Mutations in a minibinder against a GP-PDE domain-containing protein

The target was a GP-PDE domain-containing protein.

Target sequence: MRVTVDVKGEATHEIDTDELPGDSTSAAGQSASSDGTSNPESTYADLLTAVDLSPHEVSVLVDGRPVPEDQPVDADHVTVLRLIKGG

Starting binder sequence: SAEEKREIIRAIMDFNAPKVKRYGLDIKEAVEAFRENVKEVAEGEIEDEEIDKFVKEYEEKLKSN

Structure prediction before any mutation:
Amino acid sequence: MRVTVDVKGEATHEIDTDELPGDSTSAAGQSASSDGTSNPESTYADLLTAVDLSPHEVSVLVDGRPVPEDQPVDADHVTVLRLIKGG
Amino acid sequence: SAEEKREIIRAIMDFNAPKVKRYGLDIKEAVEAFRENVKEVAEGEIEDEEIDKFVKEYEEKLKSN
Repeated sequence: MRVTVDVKGEATHEIDTDELPGDSTSAAGQSASSDGTSNPESTYADLLTAVDLSPHEVSVLVDGRPVPEDQPVDADHVTVLRLIKGG
Repeated sequence: SAEEKREIIRAIMDFNAPKVKRYGLDIKEAVEAFRENVKEVAEGEIEDEEIDKFVKEYEEKLKSN
């Protein structure tokens, strides 16, 4: 899934969640989570890592509402706001 | 609408304040970042006086236990 990550005041990135680091890829593409086992492979925290941001420095918004970074990515556009100005 | 933007700003405040406190971030820098975030959300539909009220409330949340 391709996600647009808009870091407000900085840059816009496009991230493919299938290419995120971690163990989310089934090598053969089998999705065998039929036993009620959840498979939350790509999270908003993974998106932040891909754009070189820390969840400690930002918050993630979907449709203008903040979301916890440990939730699976289920949107194609994400807004990122910094928690501190920096400097 | 302005009402929706106020709801968004309050949601940001309630979500971000605990994170700033949890991670021990600089309160002054956090207040400045929040002000900028509020201005971006408001897009000129919320008066500066009301923006200042949101910013003051956020600062108070960060300083309270």

All structures and effects on binding described here were predicted by computation, and none was measured at the bench.

The first mutant, D26P, altered a binder loop residue that only grazed target I84. Predicted binding was essentially unchanged, and the starting sequence remained the working design. Proline made the same marginal contact, suggesting that the aspartate contributed little.

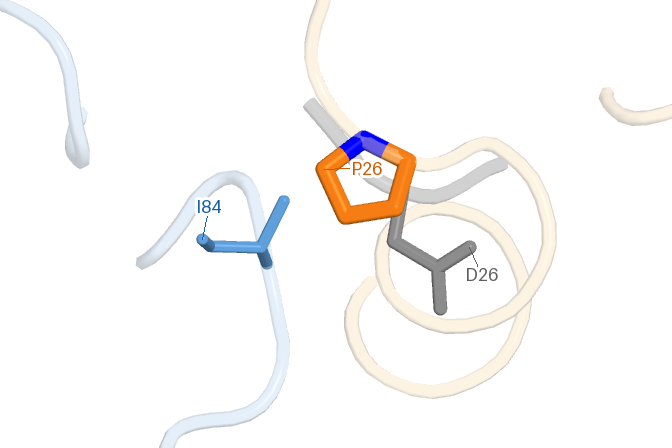
D26P beside target I84, with the old side chain in gray, the new one in orange and target residues in blue. Throughout, dashed lines are the polar contacts of just the one model drawn; the text follows the consensus of the predictions, so the two can differ.

In F15W+E29I+A33D+N37F, the original F15 lay against target S59, P66 and V67, E29 and A33 met target I84 and K85, and N37 touched target L81 and hydrogen-bonded to the target R82 backbone. The result was a predicted loss. W15 traded target S59 for P68, and D33 bonded to the target K85 backbone, but the hydrogen bonds from binder positions 29, 37 and 19 to target K85, R82 and P55, respectively, disappeared. These broken bonds may explain the loss, although no single mutation could be blamed.

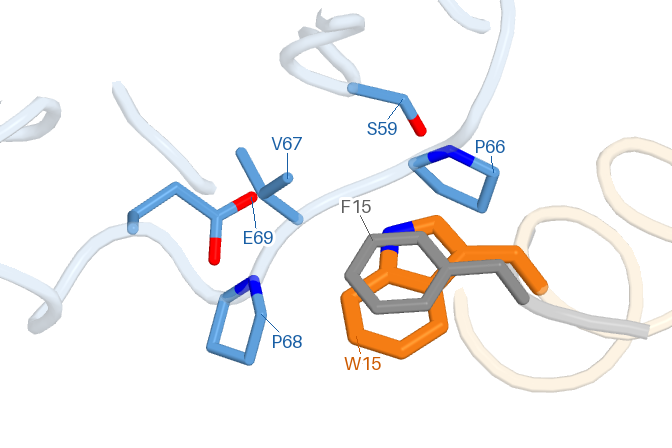
F15W with target S59, P66, V67, P68 and E69.

N16R replaced a helix 1 asparagine that hydrogen-bonded to target S59 and rested against target L83. It produced a predicted loss. Arginine still touched L83 but bonded to the target R82 backbone instead of S59, so a short amide probably fitted this site better than a long, charged side chain.

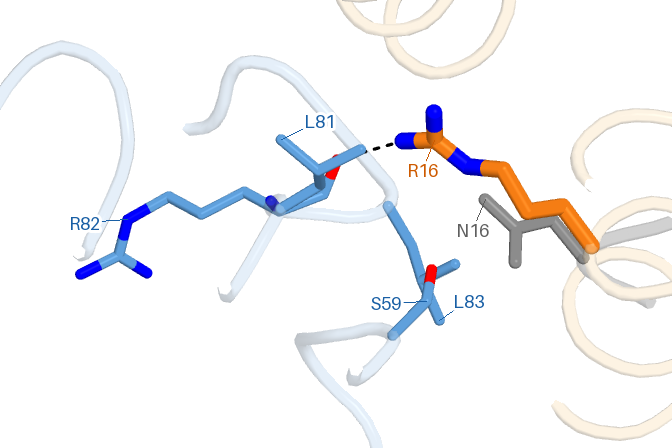
N16R with target S59, L81, R82 and L83.

E3Y+I8M+A11E+E40L spanned helices 1 and 2. Binder E3 had no persistent partner, I8 touched target G64, A11 touched target P66, and E40 brushed target K8. A predicted gain made this mutant the working design. Y3 stayed off the interface, M8 remained on G64, E11 added a salt bridge to target R65, and L40 settled against target K8 and G9. The charge pair and added nonpolar contact may have helped, but their contributions were not separated.

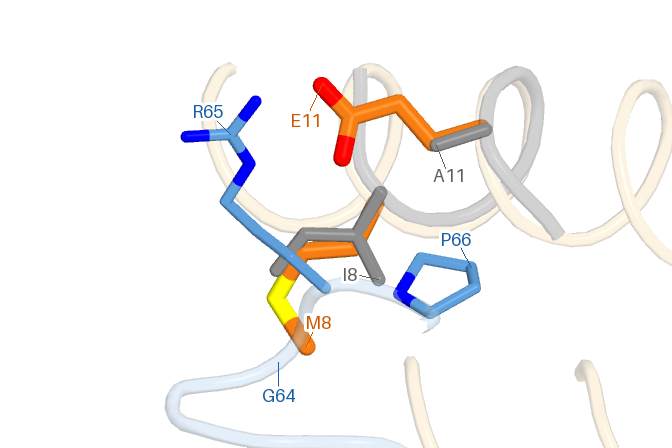
A11E and I8M with target G64, R65 and P66.

F15Y added a hydroxyl to the helix 1 ring lying on target S59, P66 and V67. Predicted binding held level, and the mutation was not retained. Tyrosine formed hydrogen bonds to target E69 and the target V67 backbone, which perhaps only repaid the cost of removing water from the hydroxyl.

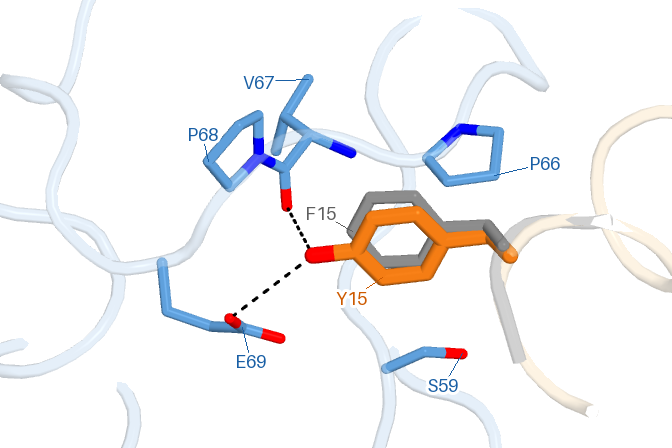
F15Y with target S59, P66, V67, P68 and E69.

K5A shortened a helix 1 lysine that made no lasting contact with the target. The prediction showed neither gain nor loss, so K5 stayed. Alanine also lay off the interface, and new contacts from binder A33 and E36 to target K85, the latter a salt bridge, brought no evident benefit.

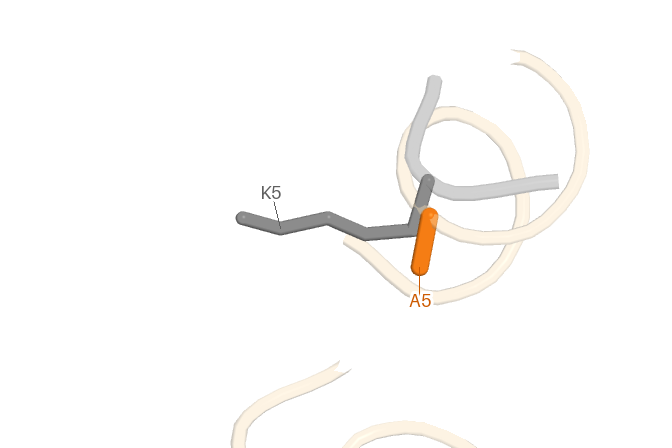
K5A, with no target residue near enough to be drawn.

E11L+E29D+E32V+L40Y changed the binder residues that paired with target R65 (E11), met target I84 through G86 (E29), touched target K85 (E32) and lay against target K8 and G9 (L40). The combination was neutral in the prediction and was set aside. L11 lost the salt bridge, D29 kept the backbone bond to K85, V32 hardly reached K85, and Y40 retained only K8. New contacts from binder A33 and E36 to K85 may have compensated, or the lost interactions may have mattered little.

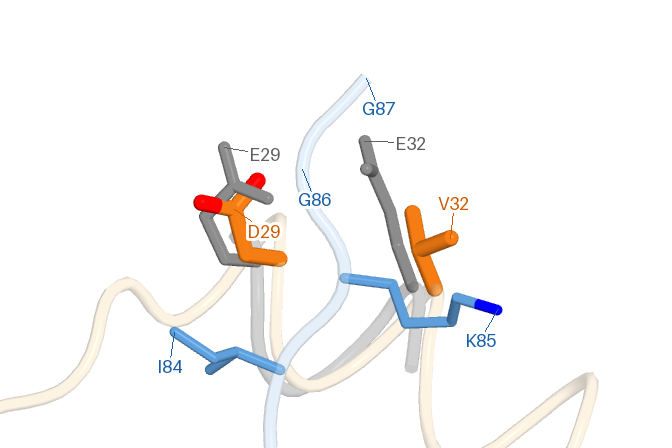
E29D and E32V with target I84, K85, G86 and G87.

D26P was then made in the current working design, where the loop aspartate still skimmed target I84. No predicted change followed, and D26 was kept. Proline again barely reached the target, consistent with a peripheral position.

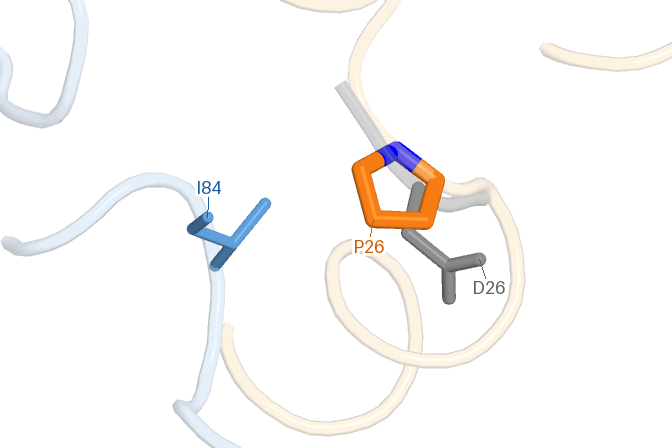
D26P next to target I84.

V41L enlarged a helix 2 residue that had no regular contact with the target. This gave a predicted gain and was carried into the working design. Leucine reached L81 on a target strand, and its extra carbon probably helped to cover that hydrophobic side chain.

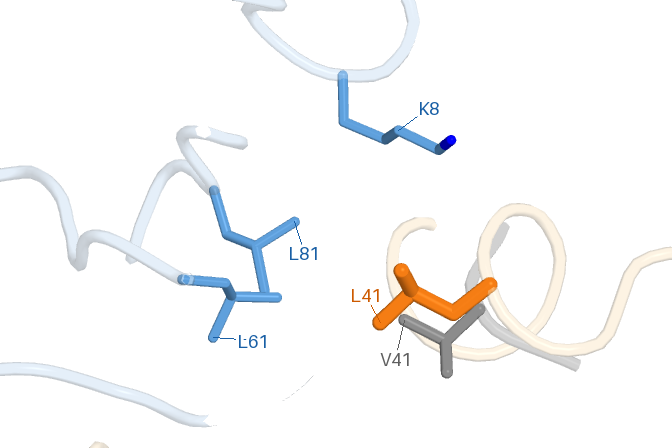
V41L with target K8, L61 and L81.

Before N16Q+Y23N+L25F+L40Q, binder N16 bonded to target S59, Y23 leaned on target H56, the loop residue L25 covered target L83 and I84, and L40 touched target K8. The mutant showed a predicted loss. Q16 kept the S59 bond and Q40 the K8 contact, while N23 nearly lost H56 and F25 left L83 for target H56 and E57. Poorer nonpolar packing was a plausible cause, though it could not be assigned to one mutation.

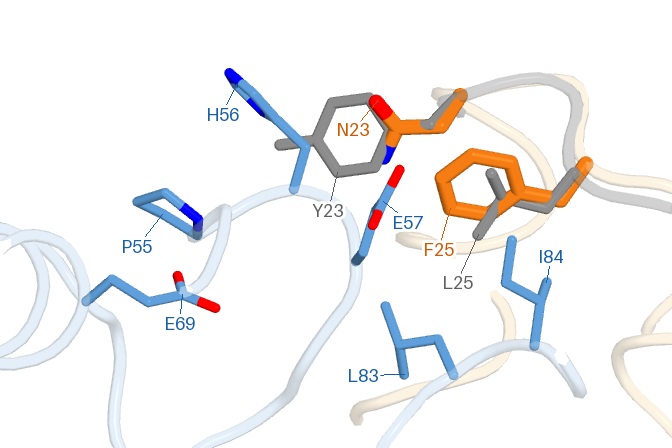
L25F and Y23N with target H56, E57, L83 and I84.

K61R exchanged basic residues in helix 3, at a position outside the interface. Predicted binding stayed about the same, and the working design stood. Arginine likewise found no partner on the target.

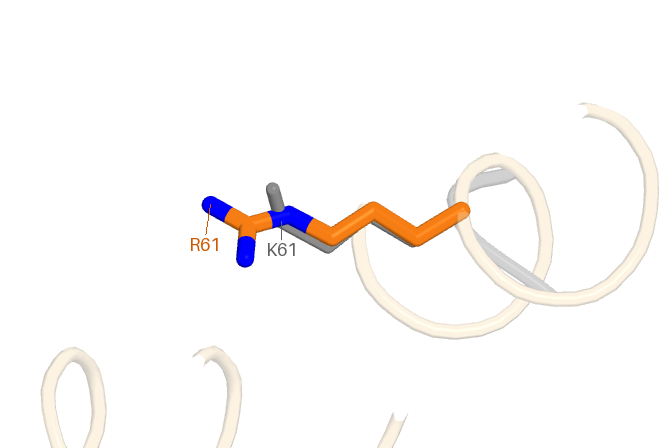
K61R, with no target residue within drawing distance.

M8Q+N16Q+N37S+L40E replaced binder residues that contacted, in order, target G64, S59 and L83, L81 and R82, and K8. A predicted loss resulted. Q8 gained a hydrogen bond to the G64 backbone, and Q16 and E40 kept their partners, but S37 no longer bonded to the R82 backbone. Serine may have been too short, although N16Q and a polar residue at position 40 were also shared with an earlier predicted loss.

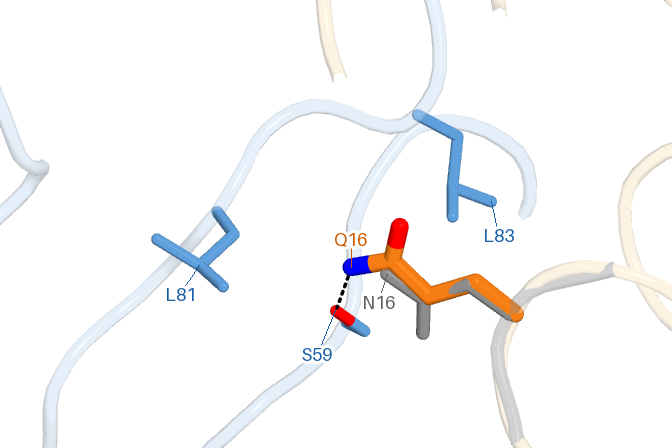
N16Q with target S59, L81 and L83.

F15M removed the binder ring that covered target S59, P66 and V67. The model returned a predicted loss. Methionine did not hold V67, and binder K19 lost its bond to the target P55 backbone, while binder E36 gained contact with target K85. A flexible chain presumably filled this surface less well than a flat, rigid ring.

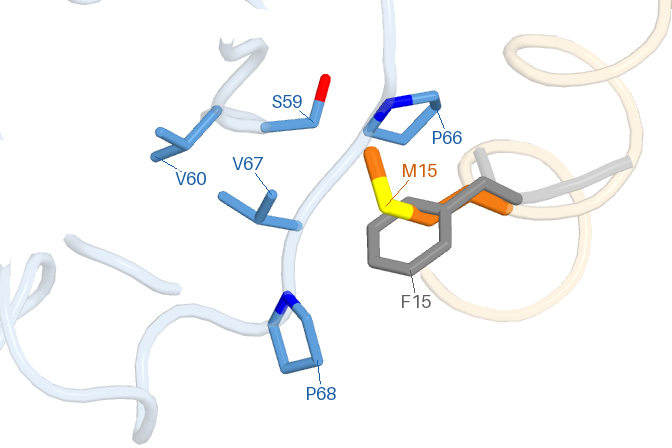
F15M with target S59, V60, P66, V67 and P68.

F15Y was revisited with binder L41 present and the phenylalanine still on target S59, P66 and V67. It made no appreciable predicted difference and was not adopted. Tyrosine lay against S59 and P66 and bonded to the V67 backbone, supporting the idea that the ring mattered more than the hydroxyl.

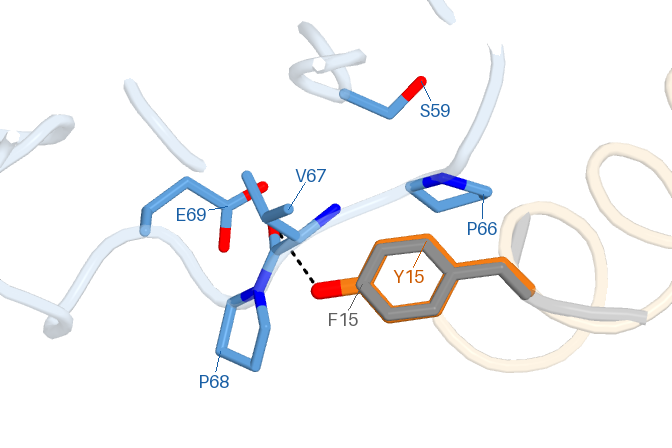
F15Y among target S59, P66, V67, P68 and E69.

In E11W+I12L+K19W+L40R, the original E11 touched target R65 and P66, I12 touched target L61 and L81, and L40 touched target K8. Binder K19, in helix 1, bonded to the backbones of target P55 and V58, paired with target E69 and lay along target L83. The predicted loss was large. W11 and R40 kept their partners, but L12 lost L61, W19 made only glancing contacts, and binder V20 left L83. Tryptophan cannot reproduce the charged, hydrogen-bonding tip of lysine, making K19W the likeliest cause, though it was never tested alone.

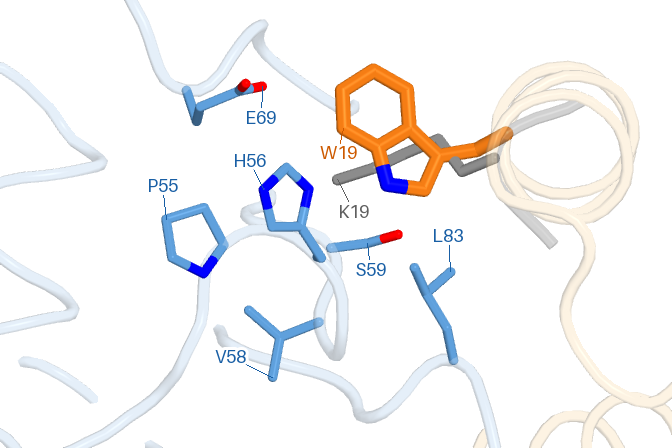
K19W with target P55, H56, V58, E69 and L83.

E4M+F15Y+E29G+K53G involved the noncontacting binder residues E4 and K53, the ring on target S59, P66 and V67, and the glutamate beside target I84 through G86. Predicted binding was little affected, and none of the mutations was kept. Y15 touched only S59 and P66, while G29 preserved just the backbone-to-backbone bond with target K85. That bond needs no side chain, which may be why glycine was tolerated.

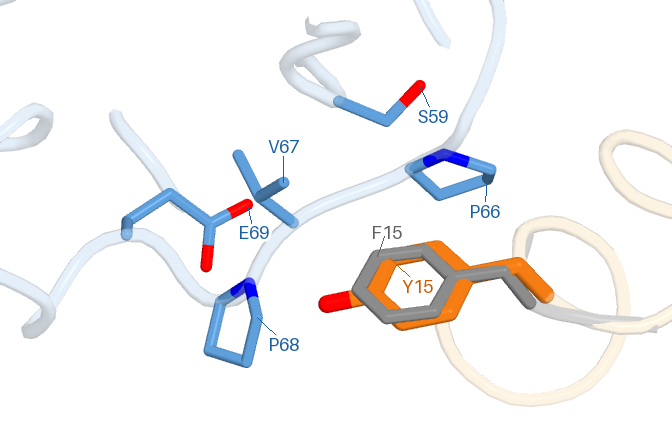
F15Y near target S59, P66, V67, P68 and E69.

E7P placed proline in helix 1, where the glutamate had no stable contact with the target. It yielded a predicted gain and entered the working design. Proline did not engage the target either, and binder F15 lost its contact with target S59. The contacts did not explain the gain.

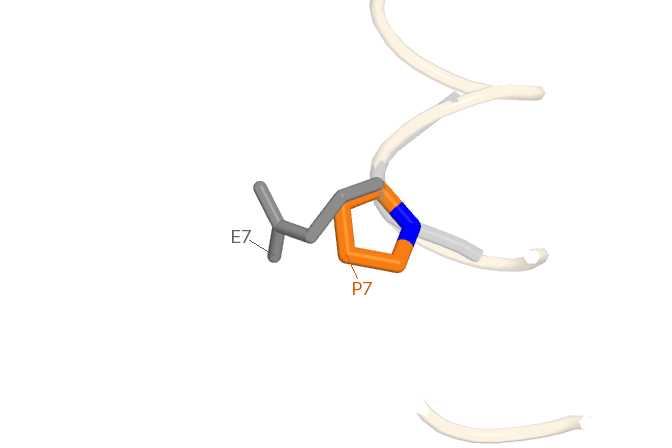
E7P, with no target residue close enough to appear.

E29H changed the helix 2 residue that rested on target I84 and shared a backbone bond with target K85. The predicted outcome was neutral, leaving E29 in place. Histidine kept both interactions, again suggesting that side-chain identity was secondary here.

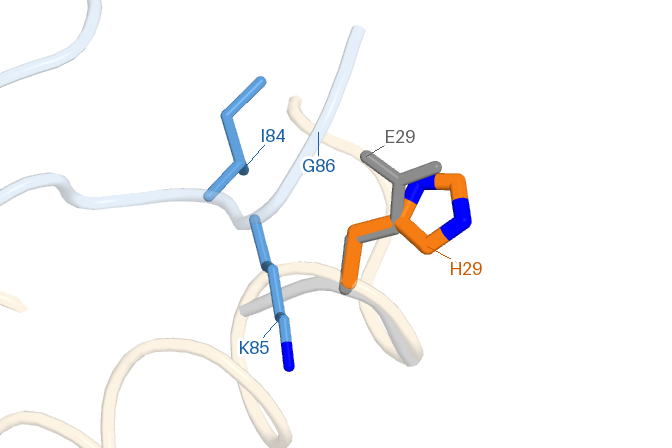
E29H with target I84, K85 and G86.

E11W replaced the helix 1 glutamate that touched target P66 and formed a salt bridge with target R65. There was no predicted gain or loss, and E11 remained. Tryptophan lay against both residues without the charge pair, so the salt bridge appeared replaceable.

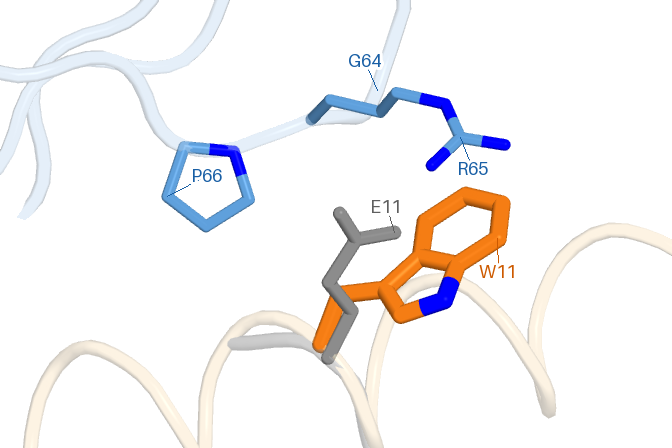
E11W with target G64, R65 and P66.

The best design overall carried E3Y+E7P+I8M+A11E+E40L+V41L. It showed a large predicted gain over the start, and its interface was modelled with confidence.

Final binder sequence: SAYEKRPMIREIMDFNAPKVKRYGLDIKEAVEAFRENVKLLAEGEIEDEEIDKFVKEYEEKLKSN

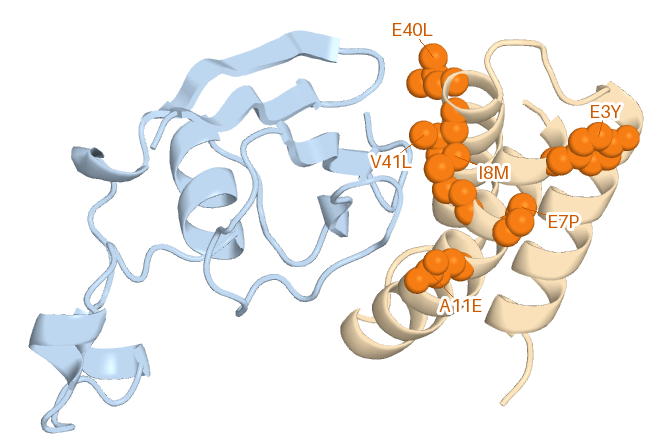
The whole final complex, with the target in pale blue, the binder in pale orange and side chains that differ from the start as orange spheres.

Taken together, the predictions favored a binder that covered target L61, L81, L83 and I84 with nonpolar side chains, supplied by I12, V20, L25 and A33, and placed phenylalanine or tyrosine at position 15 against target P66. The favored polar anchors were binder N16 for target S59, binder K19 for target E69 and the P55 and V58 backbones, and binder N37 for the target R82 backbone, although the evidence for K19 and N37 came only from combined mutations. Binder L41 and P7 each gave a predicted gain alone, even though neither was among the final contacts, whereas Y3, M8, E11 and L40 helped as a group. Binder positions 11, 26 and 29 accepted quite different side chains. The predictions argued against arginine at position 16 and methionine at 15 and, less directly, against a bulky aromatic at 19 or any replacement at 37 that gave up the bond to the target backbone.